The starting design is a 65-residue minibinder set against an archaeal protein, the KRR1 small subunit processome component second KH domain-containing protein (possibly a single domain of it).

Target sequence: MQTVYIPKERLRRLKQDRGQVSRVEKLCNCKISIDTDNEFVEVSGEAYGEYTAKNIVYAFGRGFEMDLACKLSEMDYYFSSINLDEALSSEKRIKQVKARIIGESGRTKTYIEQVSGAKISIYGNTVSFIGRIEEINEAETAVNTLIDGGTHRLAYIKMEAAHRKNKADAKKAAF

Starting design: MTKKEKLEFLKKKTERMIEYLKKNPNNRKTIYLASVEKPTSDVPEQIEQLKKFIEIIDEEIKKLE

Modelled complex:
């Protein structure tokens, strides 16, 4: 049995829409129990299903929709998360960095997602990623550059260079 | 997939995650959740937790043999 702690607001969404929970139960061959009062989910089943469902539920808790979170059952999809509380020294700096990652009208986040292929969720004080490992590498390159105080142009240059390298490497593997 | 094949799949996925963390040794906190019970900001500690998870997977595989 595995326990997953996610925000109460996200738990309420699971409780209101049992269809999302049933989808994960079917996908992972597991049983899911929601405890809203103590802010956790219990997952029981075979070891593979428990750990896979744990990843899916946690990603949902970081603000991803269940359709995307369920991709974590696939071989090539991974989850990664940066905790801004530990990366940055103040709440003011955290708010500045979140605004920089999102960008005006969401343009920065959209561009990073477009180039890398990874999906990004900014929820509370975390920046989380779902994607193939190369896609996460590219998106994290941009995001880490912004966290470190780099310009958007520098972040894009570094991410685009990583993207070209990863694309070239994938083409060689395909031959 | 058999129970053993599923566990080997999870092990391989975890090994790929370890390789990624080794190639990207920044001081930024990155949480990979397959088995992590407690978030950590320390990439070496994260790698150690994933190696422990592989040991758990190996023990589960052994029970099936």
């Amino acid at each position: 049995m595995q326990t997953v702690y996610i925000p109460k607001e996200r738990l309420r969404r699971l409780k209101q829409d049992r269809g999302q929970v049933s989808r994960v139960e079917k996908l992972c061959n597991c049983k899911i129990s929601i405890d809203t009062d103590n802010e956790f989910v219990e997952v029981s089943g075979e070891a593979y299903g428990e750990y896979t469902a744990k990843n899916i539920v946690y990603a949902f808790g970081r603000g991803f929709e269940m359709d995307l979170a369920c991709k974590l059952s696939e071989m090539d999809y991974y989850f990664s998360s940066i905790n801004l509380d530990e990366a940055l020294s103040s709440e003011k700096r955290i708010k500045q960095v979140k605004a920089r990652i999102i960008g005006e009208s969401g343009r920065t986040k959209t561009y990073i997602e477009q180039v890398s292929g990874a999906k990004i969720s900014i929820y509370g004080n975390t920046v989380s990623f779902i994607g193939r490992i190369e896609e996460i590498n590219e998106a994290e390159t941009a995001v880490n550059t912004l966290i470190d105080g780099g310009t958007h142009r520098l972040a894009y240059i570094k991410m685009e260079a990583a993207h070209r390298k990863n694309k070239a490497d994938a083409k060689k593997a395909a031959f | 997939m058999t129970k053993k094949e599923k566990l080997e799949f999870l092990k391989k996925k975890t090994e790929r995650m370890i390789e990624y963390l080794k190639k990207n040794p920044n001081n930024r906190k990155t949480i990979y959740l397959a088995s992590v019970e407690k978030p950590t900001s320390d990439v070496p500690e994260q790698i150690e937790q994933l190696k422990k998870f592989i040991e758990i997977i190996d023990e589960e595989i052994k029970k099936l043999e």

The binder's first helix lies across target Tyr48, Tyr51, Met75 and Tyr78. Its strand pairs with the target strand around Ser81, the preceding loop reaches target Asn144 and Asp148, and its second helix touches target Ala47 and Tyr51. All structures and binding effects described here are computed predictions, not experimental measurements.

## Step 1: position 30

With p.Thr30Val, predicted binding is about the same, and the starting design stays. The strand threonine only grazes the target, whereas valine forms a backbone hydrogen bond with target Ser81, an interaction that needs no particular side chain.

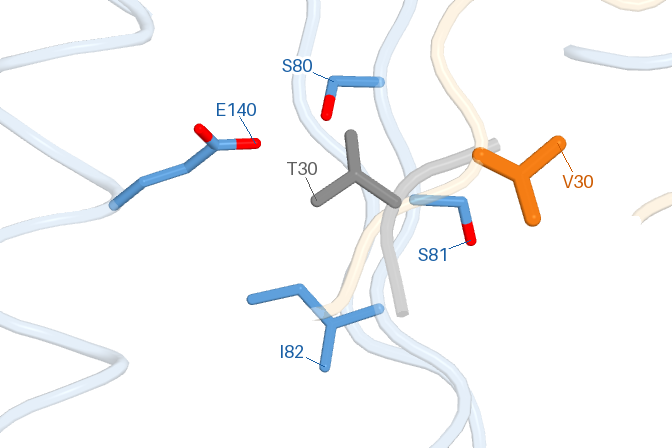
The change p.Thr30Val, with the old side chain gray, the new one orange and target Ser80, Ser81, Ile82 and Glu140 blue. Throughout, dashed lines are the polar contacts of just the one model drawn; the text goes by what most predictions agree on, which may be fewer bonds.

## Step 2: position 60

The change p.Glu60Asp gives a comparable predicted binder and is not kept. The shorter acid on the second helix still touches target Ala47 and adds a hydrogen bond to target Tyr51, without evident benefit.

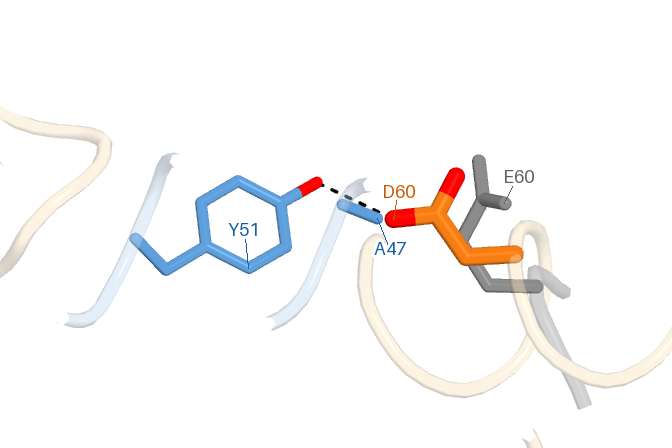
The change p.Glu60Asp beside target Ala47 and Tyr51.

## Step 3: positions 13 and 29

The variant p.Lys13Glu/p.Lys29Arg is a far poorer predicted binder than the start and is dropped. On the first helix, binder Lys13 donates hydrogen bonds to the backbone of target Leu72, Glu74 and Tyr77; glutamate cannot, and retains only contact with target Tyr78. In the loop, binder Arg29 leaves target Glu86 for a salt bridge with target Glu140, and the whole binder shifts. Losing Lys13 is the likelier cause, although neither change is tested alone.

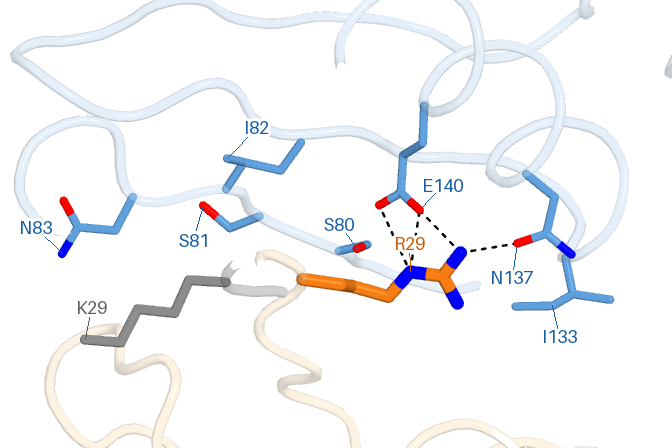
The change p.Lys29Arg near target Ser80, Asn137 and Glu140.

## Step 4: position 34

Introducing p.Ala34Ser leaves predicted binding essentially level, so alanine remains. Its backbone hydrogen bond to target Asn55 fades to a glancing contact with serine, suggesting that little depends on this loop bond.

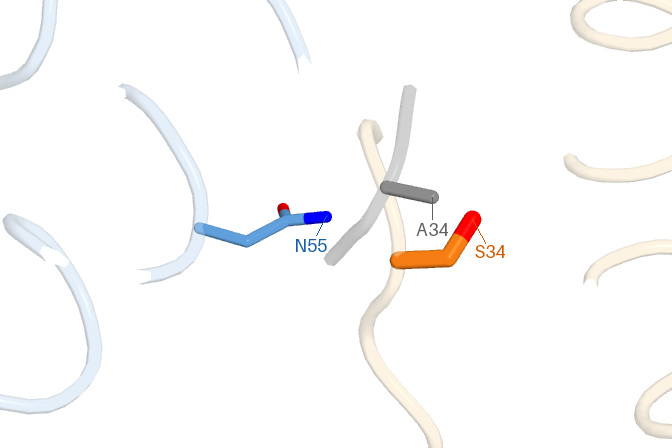
The change p.Ala34Ser next to target Asn55.

## Step 5: positions 7, 16 and 30

Together, p.Leu7Phe/p.Arg16Trp/p.Thr30Lys make a poorer predicted binder, and the start is retained. Binder Phe7 rests on target Tyr48 as leucine did, and binder Lys30 gains a salt bridge with target Glu140. Binder Trp16, however, finds no stable partner, whereas arginine paired with target Asp76 and lay against target Tyr78. That loss may outweigh the new charge pair, but the effects cannot be separated.

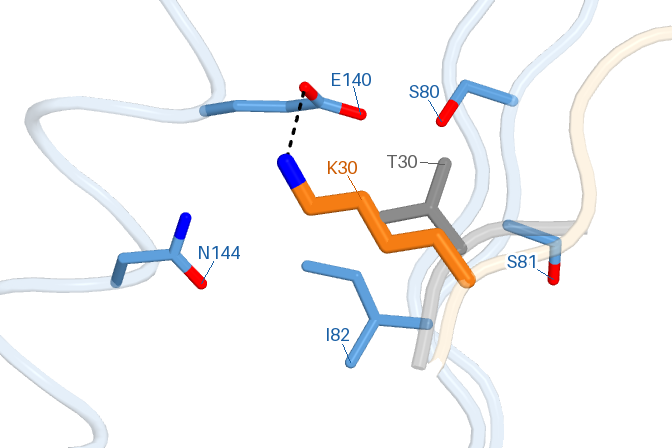
The change p.Thr30Lys near target Ser81, Glu140 and Asn144.

## Step 6: position 31

The p.Ile31Phe variant is a better predicted binder and becomes the best design so far. Isoleucine contributed a backbone hydrogen bond to target Ser81, while phenylalanine lies against target Tyr78 and Ser80. The larger ring probably covers the face of the target strand more fully. Nearby, binder Tyr20 gains a hydrogen bond to target Asn137.

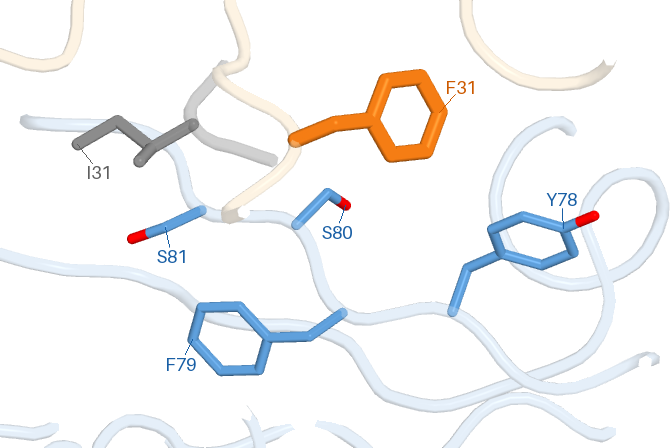
The change p.Ile31Phe beside target Tyr78, Phe79, Ser80 and Ser81.

## Step 7: position 32

Adding p.Tyr32Trp yields a similar predicted binder, and tyrosine stays. Both strand residues contact target Tyr58 and Phe79 and pair with the latter's backbone. Tryptophan gives up target Lys54 and Asn55 at no apparent cost.

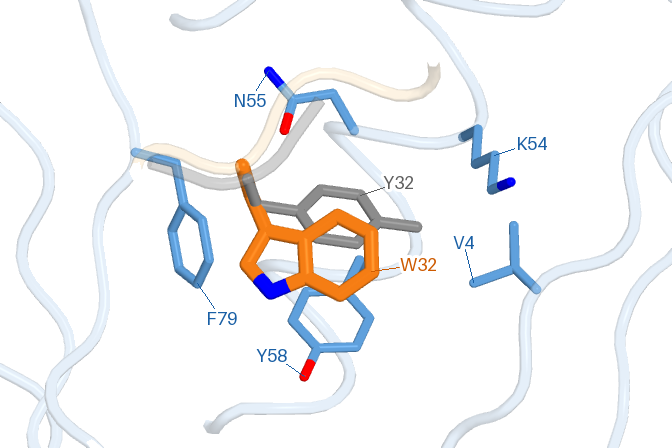
The change p.Tyr32Trp among target Lys54, Asn55, Tyr58 and Phe79.

## Step 8: positions 3 and 29

The pair p.Lys3Glu/p.Lys29Met produces a better predicted binder, and both changes are carried forward. Near the start of the first helix, binder Glu3 replaces a salt bridge to target Glu46 with a close like charge, but accepts hydrogen bonds from the backbone of target Ala47 and Tyr48. Binder Met29 loses the lysine's salt bridge to target Glu140 while extending its packing to target Ile82 and Phe129. Backbone bonding, nonpolar contact or both may more than repay the lost charge pairs.

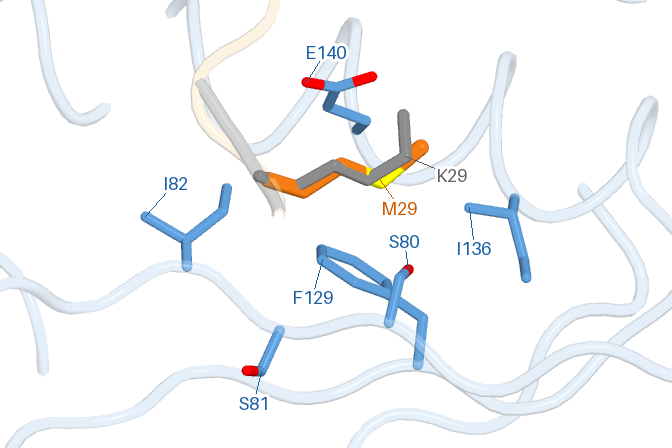
The change p.Lys29Met among target Ile82, Phe129, Ile136 and Glu140.

## Step 9: position 17

With p.Met17Leu, the design is a better predicted binder, and leucine is kept. Either side chain meets target Tyr78, so the direct contacts do not explain the gain. The less flexible leucine may seat the first helix differently: binder Lys12 now reaches target Met75, although binder Tyr20 and Arg28 lose hydrogen bonds.

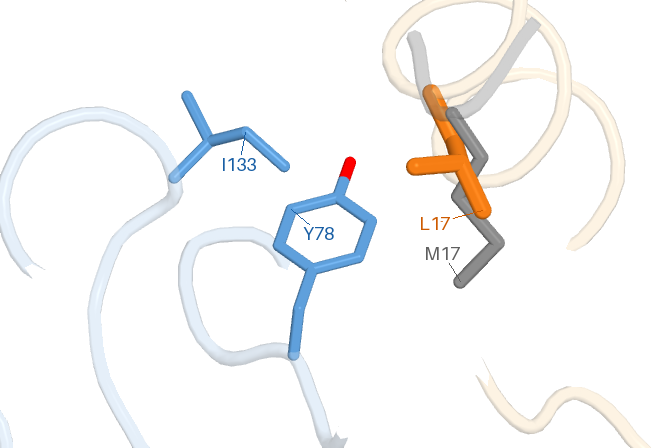
The change p.Met17Leu beside target Tyr78 and Ile133.

## Step 10: position 29

The change p.Met29Ser makes little difference to predicted binding and is not adopted here. Serine exchanges methionine's broad packing, including that on target Ile82, Phe129 and Ile136, for a hydrogen bond to target Glu140. The loop seems to accommodate either arrangement.

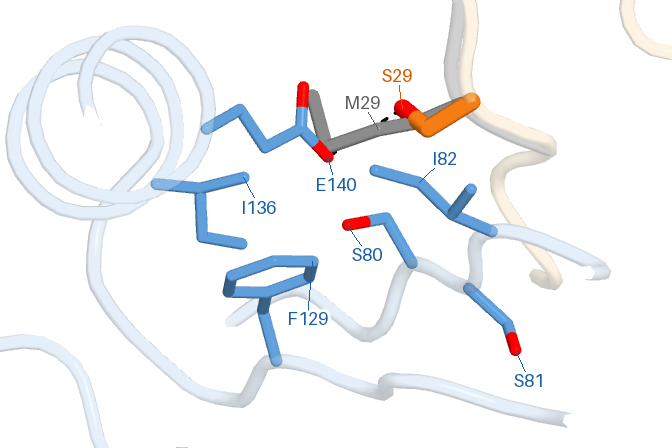
The change p.Met29Ser near target Ile82, Phe129, Ile136 and Glu140.

## Step 11: positions 12, 27 and 53

Combining p.Lys12Leu/p.Asn27Phe/p.Phe53His gives a poorer predicted binder, which is set aside. Binder Leu12 still touches target Met75, and binder Phe27 in the loop settles against target Glu140. On the second helix, binder His53 loses phenylalanine's contact with target Tyr51. A smaller, more polar ring may suit that aromatic surface less well, though the other changes could contribute.

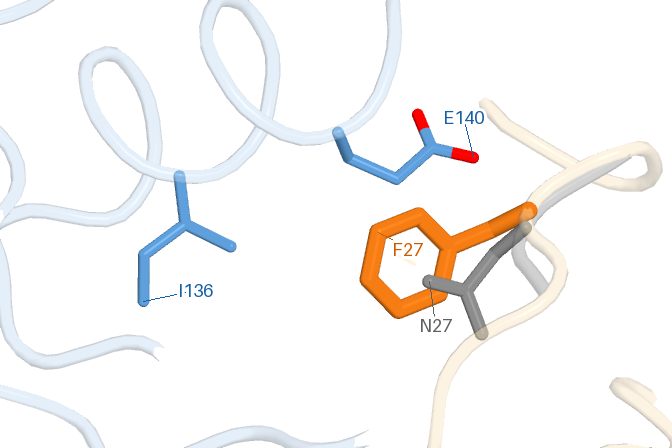
The change p.Asn27Phe beside target Ile136 and Glu140.

## Step 12: position 31

As a predicted binder, p.Phe31Tyr roughly matches the best design so far, which keeps phenylalanine. Both rings contact target Tyr78, Ser80, Ile133 and Ile136, and the added hydroxyl makes no new bond to the target.

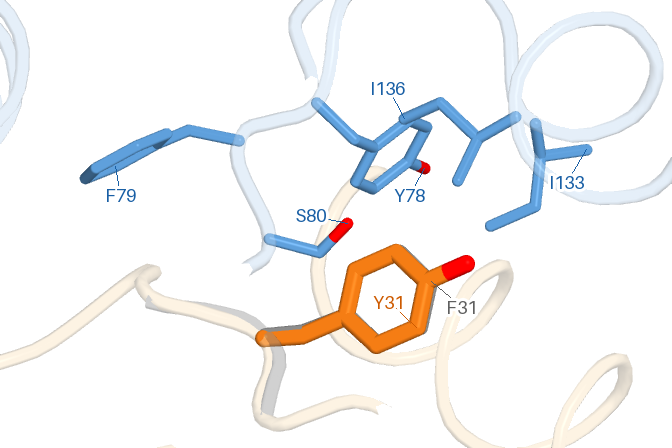
The change p.Phe31Tyr among target Tyr78, Ser80, Ile133 and Ile136.

## Step 13: position 60

After p.Glu60Gly, predicted binding is much as before, and glutamate is retained. Glycine loses the contact with target Ala47. Taken with the aspartate variant, this suggests that the side chain here contributes little.

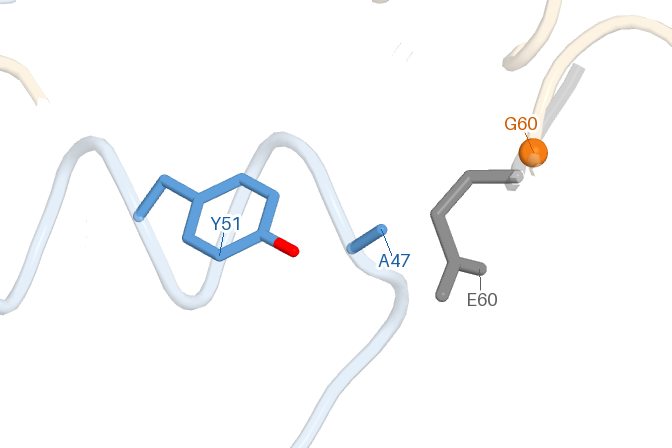
The change p.Glu60Gly near target Ala47 and Tyr51.

## Step 14: positions 9, 29 and 35

The combination p.Phe9Met/p.Met29Ser/p.Ser35Pro is a better predicted binder and becomes the best design so far. Binder Met9 keeps contact with target Tyr48 and Met75 but not Glu74, and binder Ser29 again trades packing for a hydrogen bond to target Glu140. After the strand, binder Pro35 rests against target Tyr51, where serine only brushed target Lys54. Proline suits aromatic faces and may also stiffen this loop. Since p.Met29Ser alone was neutral, the gain probably involves one or both of the other changes.

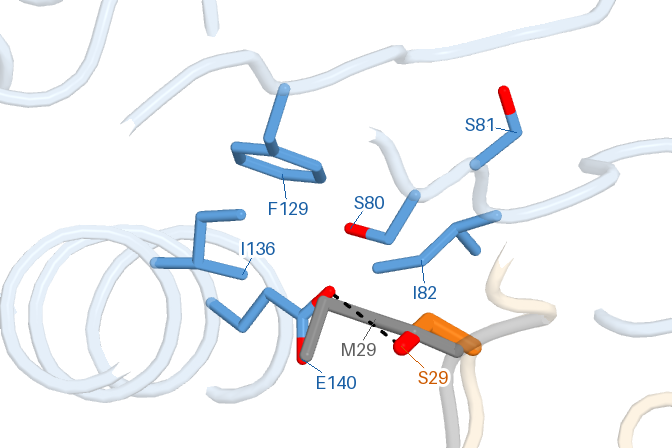
The change p.Met29Ser with target Ser80, Ile82, Ile136 and Glu140.

## Step 15: positions 10 and 13

With p.Leu10Asp/p.Lys13Phe, the design is a poorer predicted binder, and neither change is kept. Binder Asp10 hydrogen-bonds to target Tyr48 but loses leucine's contact with target Tyr51 and puts a charge on a largely nonpolar patch. Binder Phe13 lies along target Met75 through Tyr78, yet cannot reproduce lysine's side-chain bonds to the target backbone. Either change could be responsible, and binder Glu3 also loses its hydrogen bonds.

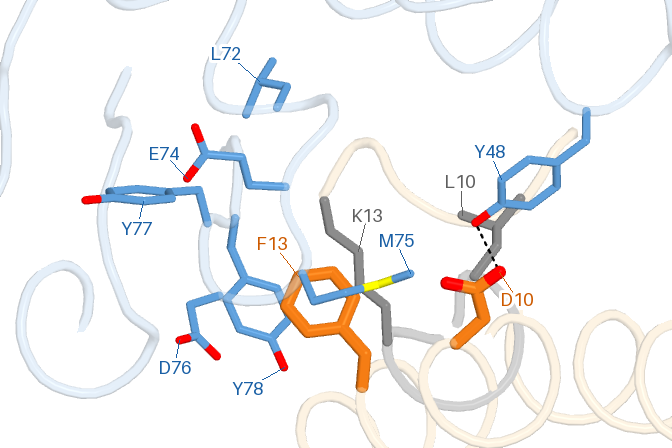
The changes p.Leu10Asp/p.Lys13Phe near target Tyr48, Leu72, Glu74, Met75 and Tyr78.

## Step 16: positions 10, 20 and 31

The variant p.Leu10Val/p.Tyr20Phe/p.Phe31Leu is a poorer predicted binder and is discarded. Binder Val10 no longer reaches target Tyr51, and binder Phe20 lacks the hydroxyl that bonded to target Asn137. Binder Leu31 keeps target Ser80 but loses Tyr78 and Ile136. Each smaller side chain gives something up, so the cost may be shared.

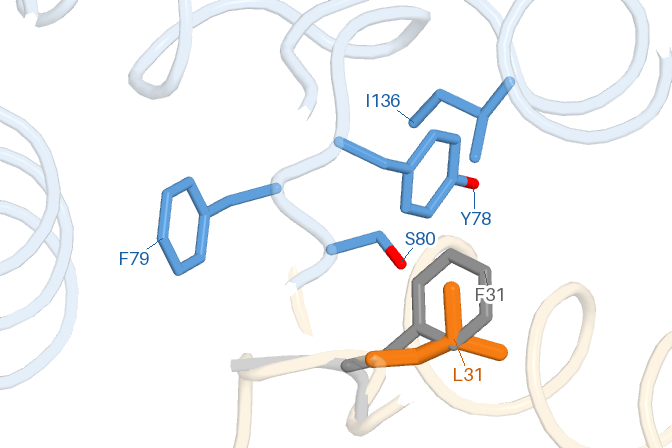
The change p.Phe31Leu beside target Tyr78, Ser80 and Ile136.

## The resulting design and the target's preferences

The best design overall comes from step 14. It carries p.Lys3Glu/p.Phe9Met/p.Met17Leu/p.Lys29Ser/p.Ile31Phe/p.Ser35Pro and is a far better predicted binder than the start, with a confidently modelled interface.

Final design: MTEKEKLEMLKKKTERLIEYLKKNPNNRSTFYLAPVEKPTSDVPEQIEQLKKFIEIIDEEIKKLE

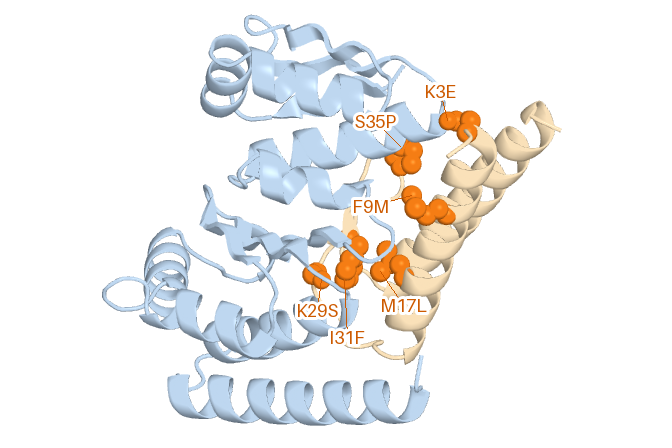
The whole final complex, with the target pale blue, the binder pale orange and side chains that differ from the start as orange spheres.

The predictions favor a binder that pairs with the target strand at Phe79 and Ser81 and covers the surrounding tyrosines. Single changes support an aromatic ring at binder position 31 and leucine at 17, both against target Tyr78. Evidence from combined changes points to nonpolar binder residues Met9, Leu10, Pro35 and Phe53 around target Tyr48 and Tyr51.

Among polar contacts, also judged from combined changes, the predictions favor binder Lys13 and Glu3 bonding to the target backbone, binder Arg16 pairing with target Asp76, and binder Tyr20 bonding to target Asn137. Binder position 29 accepts methionine or serine, position 32 accepts tyrosine or tryptophan, and positions 34 and 60 tolerate the changes tried. The predictions disfavor combinations that remove the positive charge at binder position 13 or 16, shorten or charge position 10, or shrink the aromatic side chains at 20, 31 or 53.